User: How can a nanobody grip a largely helical surface where greasy side chains lie among charged and polar ones? The target is a plasmid stabilization protein from the Microgenomates group.

Target: MIVKFSPQLQKELEKIYRKERKLSDRIEKQLTLFEENPKHPSLRTHKLSGSLKNIWSISITSNIRMVYVLLNENSALFFKIGTHDVVYSE

Starting nanobody: QVQLVESGGGLVQPGGSLRLSCAASGRTAPFSFLYMAAWFRQAPGQGLEAVATISGAAGRTYYADSVKGRFTISRDNSKNTLYLQMNSLRAEDTAVYYCAASKLEMFGYDYWGQGTLVTVSS

Computed backbone of the complex, before any changes:
């Protein structure tokens, strides 16, 4: 799976990379698993039910998720990171 | 702002080895898992050729057929540095080598080095 970021998420992730080392390492680990196998059990991949769009999320930590849409069979666009309330608010 | 600076070029005999380095300076970490990084080369009178890429958190690599099995791209995020290990060098590998980096949000390469010359000659 090829991973892409929205411009806003790219900036947010760069800030996390500089200022929150443990979270950045966890994001890197989970994105490694996702790129290799998006169905890996530790990702706890979830389609957001009730959504008008094909929006999915993966687990980063016990309370932090990242949200994406599929662009095609081989590419995912991540556009949001946050806690449950943040990622499920539309 | 980020600047990319290549080093490690020089004169080497056919069959020899060289290791190129590309140091990034500035606030951006263009060789982290948030980026795609690449080495390009340009021989005299030729167009620019993509030699190798490394991308994303998985560090997925791609190599041109002309260098596959001989060259290895790698990066060290803690040193903000990209590497190209070149083994079994041939005369046709003679070129100016450039490093480049791209955000995963964009198409094309945002940052380029100024180049380092590699000459493979007896």
């Amino acid at each position: 799976m090829i991973v892409k970021f929205s411009p806003q998420l790219q900036k947010e992730l760069e800030k996390i990379y500089r200022k929150e080392r443990k979270l950045s390492d966890r994001i890197e680990k989970q994105l490694t698993l996702f790129e290799e196998n998006p169905k890996h059990p530790s990702l706890r991949t979830h389609k957001l039910s009730g959504s008008l769009k094909n929006i999915w999320s993966i687990s980063i930590t016990s309370n932090i998720r990242m949200v994406y849409v599929l662009l095609n069979e081989n590419s995912a666009l991540f556009f949001k990171i946050g806690t449950h309330d943040v990622v499920y608010s539309e | 702002q980020v600047q990319l600076v290549e080093s490690g070029g020089g004169l080497v005999q056919p069959g020899g080895s060289l290791r190129l380095s590309c140091a990034a300076s500035g606030r951006t970490a263009p060789f982290s898992f948030l980026y795609m990084a690449a080495w390009f080369r340009q021989a005299p009178g030729q167009g620019l050729e993509a030699v190798a890429t490394i991308s994303g958190a998985a560090g997925r690599t791609y190599y041109a057929d002309s260098v596959k099995g001989r060259f290895t791209i790698s990066r060290d995020n803690s040193k903000n540095t990209l590497y190209l290990q070149m083994n079994s060098l041939r005369a046709e590998d003679t070129a100016v080598y450039y490093c480049a980096a791209s955000k995963l949000e964009m198409f094309g390469y945002d940052y380029w080095g100024q180049g380092t010359l590699v000459t493979v000659s007896s």

Model: It has to cover hydrophobic groups without stranding polar ones away from water or a partner. All structures and binding effects here are predictions from modelled interfaces, not measurements. Numbering is sequential along each chain rather than by an antibody scheme.

User: Is the Ser32Asn/Ala57Gly variant worth pursuing for binding?

Model: Ser32 in CDR1 touches target Tyr17. Ala57 in CDR2 rests against target Glu28, Leu31 and Thr32, its backbone hydrogen-bonding to Thr32 and Glu35. Predicted binding is worse, so the starting design stays. No reliable pose emerges; losing alanine's methyl may cost packing, but either replacement could be responsible.

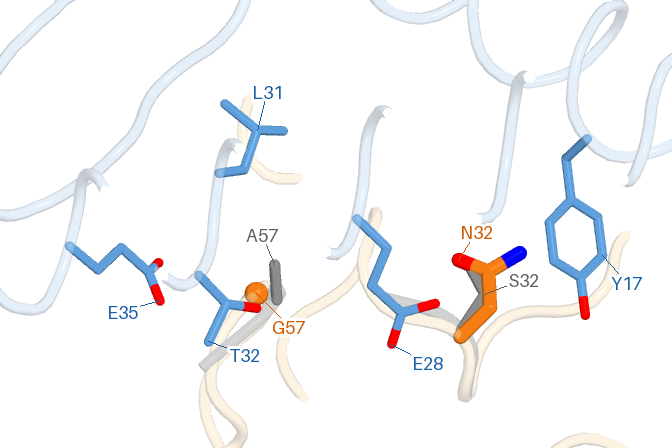
Ser32Asn/Ala57Gly, with old side chains gray, new ones orange, and target residues including Tyr17 and Thr32 blue. Each close-up shows one of several predicted models, with close polar atoms joined by dashes; only those that persist from model to model count as bonds in the text.

User: Is binding preserved, improved or reduced following Glu105Ala?

Model: Glu105 in CDR3 lies against target Pro7. Predicted binding is greatly improved, making this the best design so far. Ala105 contacts target Phe5 and Gln10, with a backbone hydrogen bond to Gln10, while the backbone of binder Leu104 gains bonds to target Lys4 and Gln10. A small, uncharged side chain probably lets the loop settle closer.

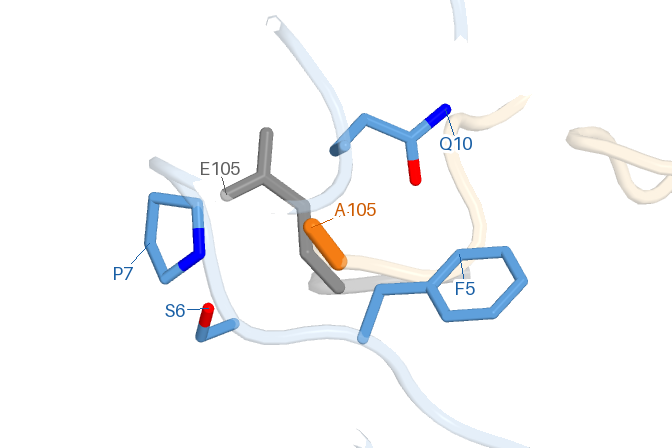
Glu105Ala beside target Phe5, Pro7 and Gln10.

User: Would adding Tyr35Thr change binding?

Model: Tyr35 in CDR1 touches and hydrogen-bonds to target Glu14. The variant is predicted to bind much more weakly and is dropped. Its placement is uncertain, but threonine's hydroxyl probably cannot reach as far as tyrosine's.

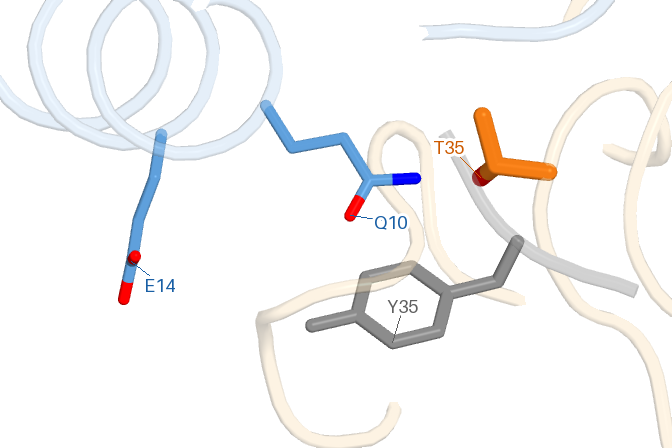
Tyr35Thr near target Gln10 and Glu14.

User: Is Gly56Ala/Ala105Leu worth pursuing?

Model: Gly56 in CDR2 grazes target Glu35, and Ala105 sits against target Phe5 and Gln10. Modelled binding is far worse, so neither replacement stays. No clear pose forms. Leucine may crowd the interface, or alanine may strain CDR2; their effects cannot be separated.

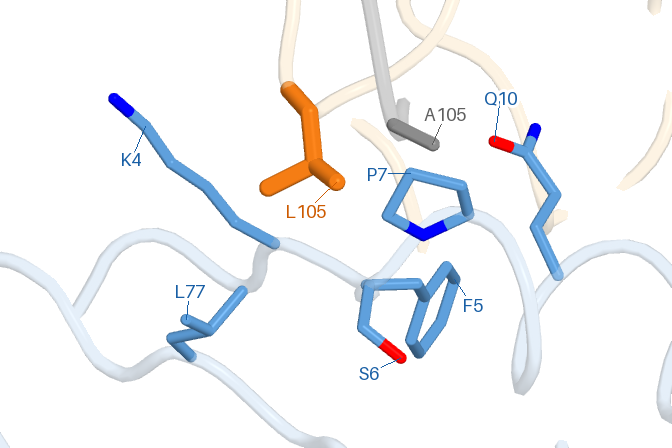
Ala105Leu with target Phe5, Pro7 and Gln10.

User: How does binding fare following Leu34Arg/Tyr35Asn?

Model: Leu34 in CDR1 nestles against target Phe5, Leu13 and Glu14, its backbone bonding to Gln10, while Tyr35 bonds to Glu14. Predicted binding is sharply reduced, and the pair is discarded. The interface is unresolved, but charge in a greasy patch and a shortened hydrogen-bond donor could each hurt.

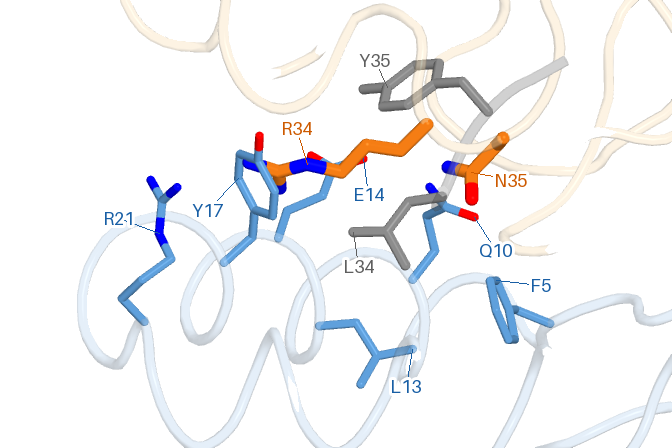
Leu34Arg/Tyr35Asn laid onto the earlier pose, near target Phe5, Leu13 and Glu14.

User: Would Leu34Lys alone make a difference?

Model: It replaces the same leucine against target Phe5 and Leu13. Expected binding is far weaker, so leucine stays. There is no dependable pose, though burying a charge beside these hydrophobic residues plausibly costs more than any attraction to target Glu14 repays.

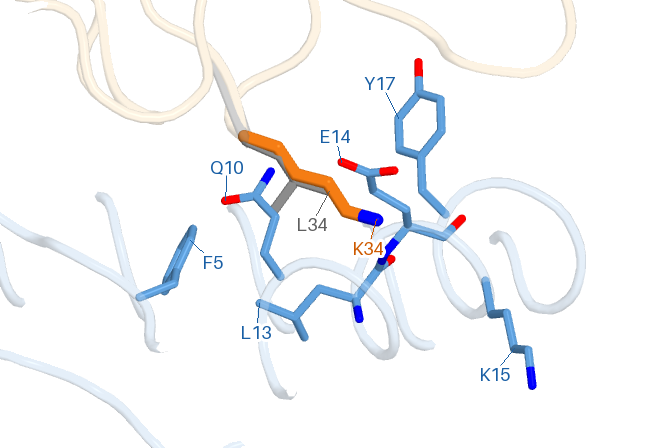
Leu34Lys laid onto the earlier pose, near target Phe5, Leu13 and Glu14.

User: Is Tyr35Ile worth taking further?

Model: This removes the tyrosine that bonds to target Glu14. Computed binding is far worse, and the design is set aside. Its contacts are uncertain, but isoleucine, like threonine, lacks the combination of ring and distant hydroxyl that this position seems to need.

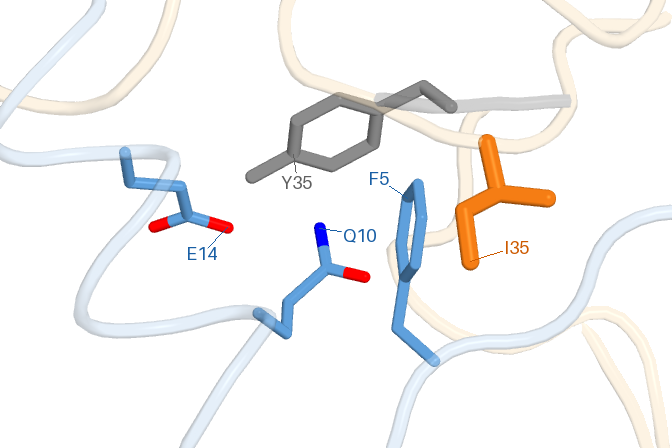
Tyr35Ile laid onto the earlier pose, beside target Gln10 and Glu14.

User: Does Arg27Lys/Lys103His preserve, improve or reduce binding?

Model: Arg27 in CDR1 lies against target Arg18 despite their like charges, and Lys103 in CDR3 contacts target Gln10. Predicted binding is greatly reduced, so both originals remain. Lys27 only brushes Arg18, and His103 still meets Gln10, but binder Ala105 loses its packing and hydrogen bond with Gln10. That loss may matter, though it cannot be assigned to either replacement.

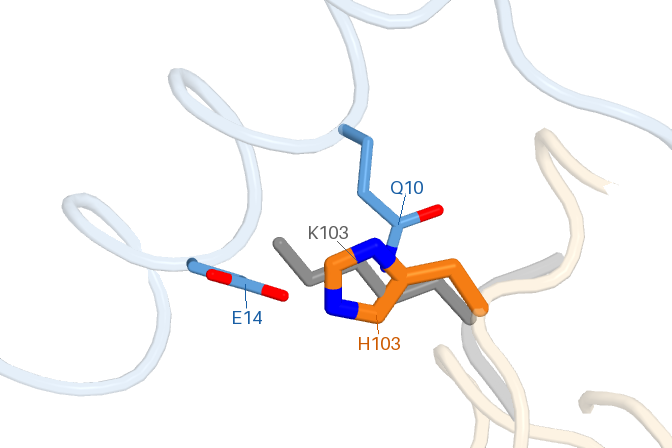
Lys103His beside target Gln10 and Glu14.

User: Would Ala57Asp bind any differently from the best design so far?

Model: Ala57 fits against target Glu28, Leu31 and Thr32. The prediction is much weaker binding, so alanine stays. No convincing pose appears; aspartate probably crowds this spot and repels target Glu28 and Glu35.

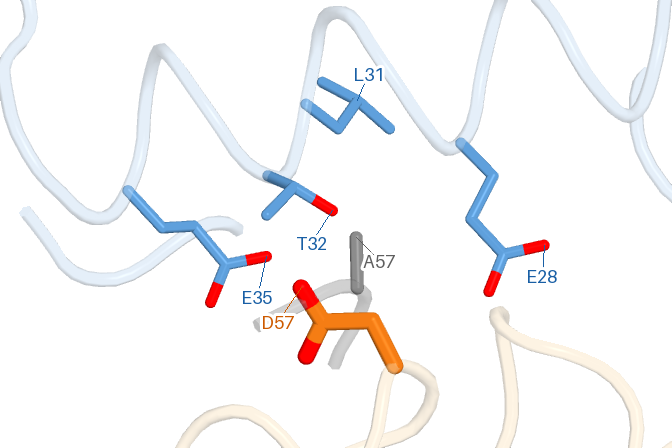
Ala57Asp laid onto the earlier pose, among target Glu28, Leu31, Thr32 and Glu35.

User: Is Met106Gly worth pursuing?

Model: Met106 in CDR3 hydrogen-bonds through its backbone to target Lys4. The variant is predicted to bind better and becomes the best design so far. Gly106 only skims Lys4, so the contacts do not explain the gain.

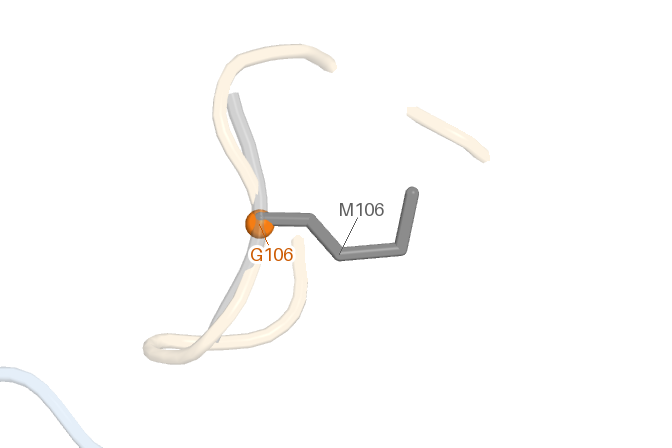
Met106Gly, with no target residue close enough to draw.

User: What happens to binding when Ala29Pro is added?

Model: Ala29 in CDR1 touches target Tyr17. Predicted binding is essentially preserved, and proline is not carried forward. Pro29 reaches target Glu14 as well as Tyr17, and binder Gly106 gains a backbone bond to target Lys4, but binder Phe33 loses contact with Tyr17. These changes may cancel.

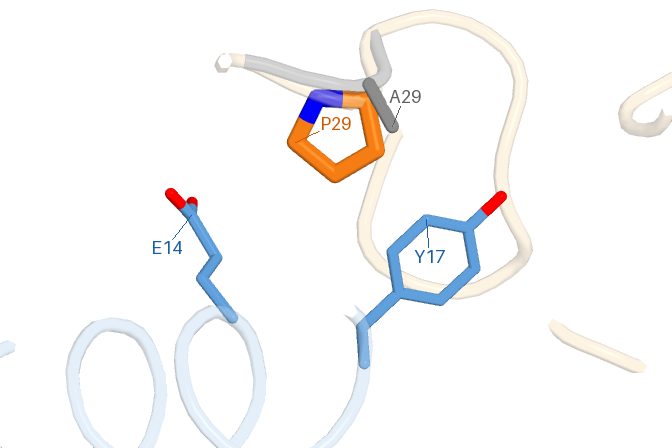
Ala29Pro beside target Glu14 and Tyr17.

User: Would Leu104Pro alter binding?

Model: Leu104 in CDR3 leans on target Phe5, its backbone bonding to Gln10. Modelled binding is far weaker, so leucine remains. The pose is uncertain, but proline lacks a backbone NH and restricts the chain, which could disrupt this loop's hydrogen bonds.

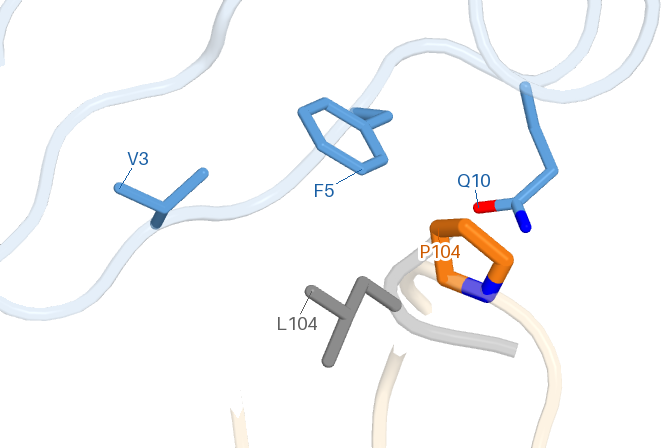
Leu104Pro laid onto the earlier pose, near target Val3, Phe5 and Gln10.

User: Does Phe33Asn merit pursuing?

Model: Phe33 in CDR1 sits among target Tyr17, Ile27, Glu28 and Leu31. Predicted binding is far worse, and the replacement is dropped. No settled pose results; small, polar asparagine probably leaves this mostly hydrophobic pocket underfilled.

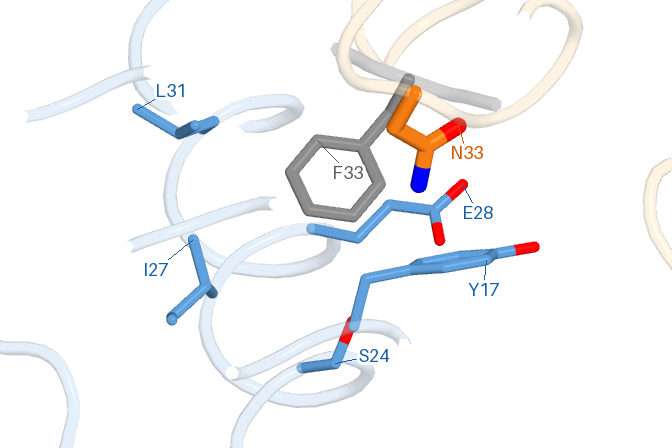
Phe33Asn laid onto the earlier pose, among target Tyr17, Ile27 and Leu31.

User: Is binding preserved, improved or reduced following Phe33Tyr?

Model: This adds a hydroxyl to the ring contacting target Ile27 and Leu31. Computed binding is greatly reduced, so phenylalanine stays. The variant cannot be placed reliably, but the pocket may offer the hydroxyl neither room nor a partner.

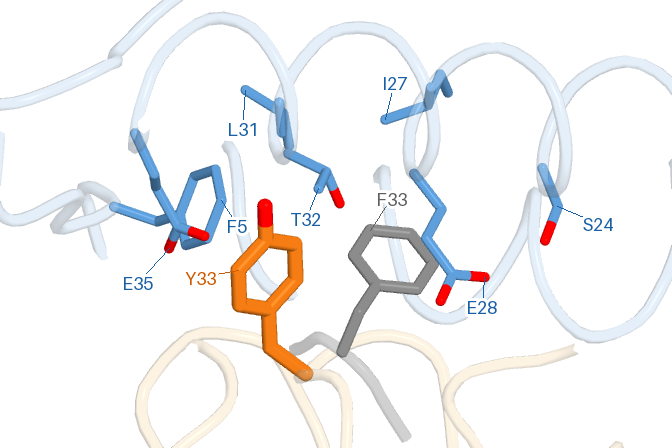
Phe33Tyr with target Ile27, Glu28 and Leu31.

User: Would Met36Thr/Ser102Gly bind any differently?

Model: Neither Met36 in CDR1 nor Ser102 in CDR3 touches the target consistently. Predicted binding is stronger, making this the best design so far. The new residues also lack steady contacts, but backbone hydrogen bonds form from binder Ala58 to target Glu35 and binder Gly106 to target Lys4. Either replacement, or both, may help seat the loops.

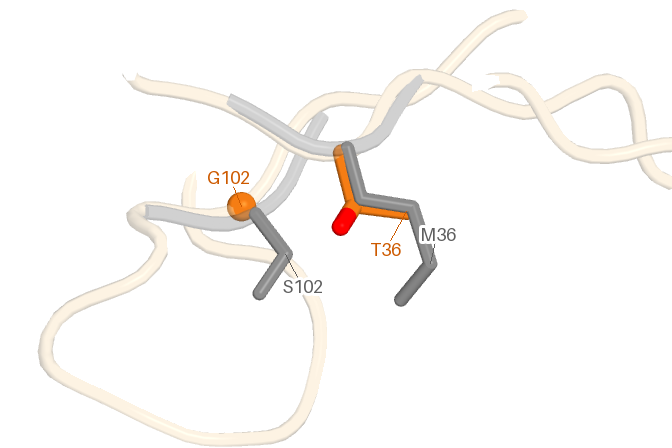
Met36Thr/Ser102Gly, with no target residue near enough to draw.

User: Is Phe33Gln worth pursuing on that background?

Model: Phe33 still contacts target Tyr17, Ile27, Glu28 and Leu31. Expected binding is far worse, so it stays. No trustworthy pose emerges; glutamine is longer than asparagine but presumably no better a substitute for a nonpolar ring.

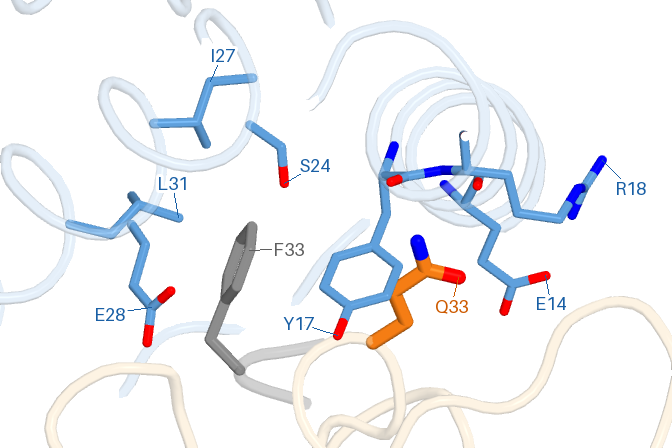
Phe33Gln laid onto the earlier pose, among target Tyr17, Ile27 and Leu31.

User: Which design ranks highest, and what does this target want?

Model: Met36Thr/Ser102Gly/Glu105Ala/Met106Gly, predicted to bind far better than the start: QVQLVESGGGLVQPGGSLRLSCAASGRTAPFSFLYTAAWFRQAPGQGLEAVATISGAAGRTYYADSVKGRFTISRDNSKNTLYLQMNSLRAEDTAVYYCAAGKLAGFGYDYWGQGTLVTVSS

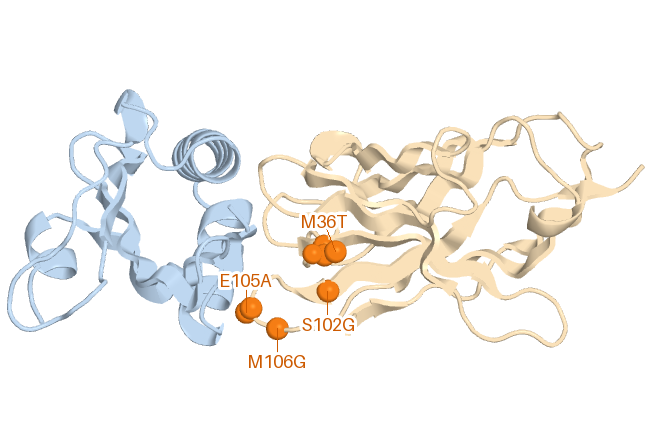
The whole final complex, target pale blue and binder pale orange, with side chains that differ from the start as orange spheres.

The predictions favor hydrophobic anchors in CDR1: Phe33 against target Tyr17, Ile27 and Leu31, and Leu34 against target Phe5 and Leu13. Beside them, binder Tyr35 reaches target Glu14. In CDR2, small, neutral Ala57 suits the acidic helix surface.

In CDR3, they favor close backbone contact. Binder Leu104 and Ala105 cover target Phe5 and hydrogen-bond to Gln10, with Leu104 also pairing backbone to backbone with Phe5, and Gly106 bonding to target Lys4. Binder Thr36 and Gly102 are supported only as a pair.

They argue against polar groups at binder position 33, positive charge at 34, shorter side chains at 35, carboxylates at 57 or 105, and proline at 104.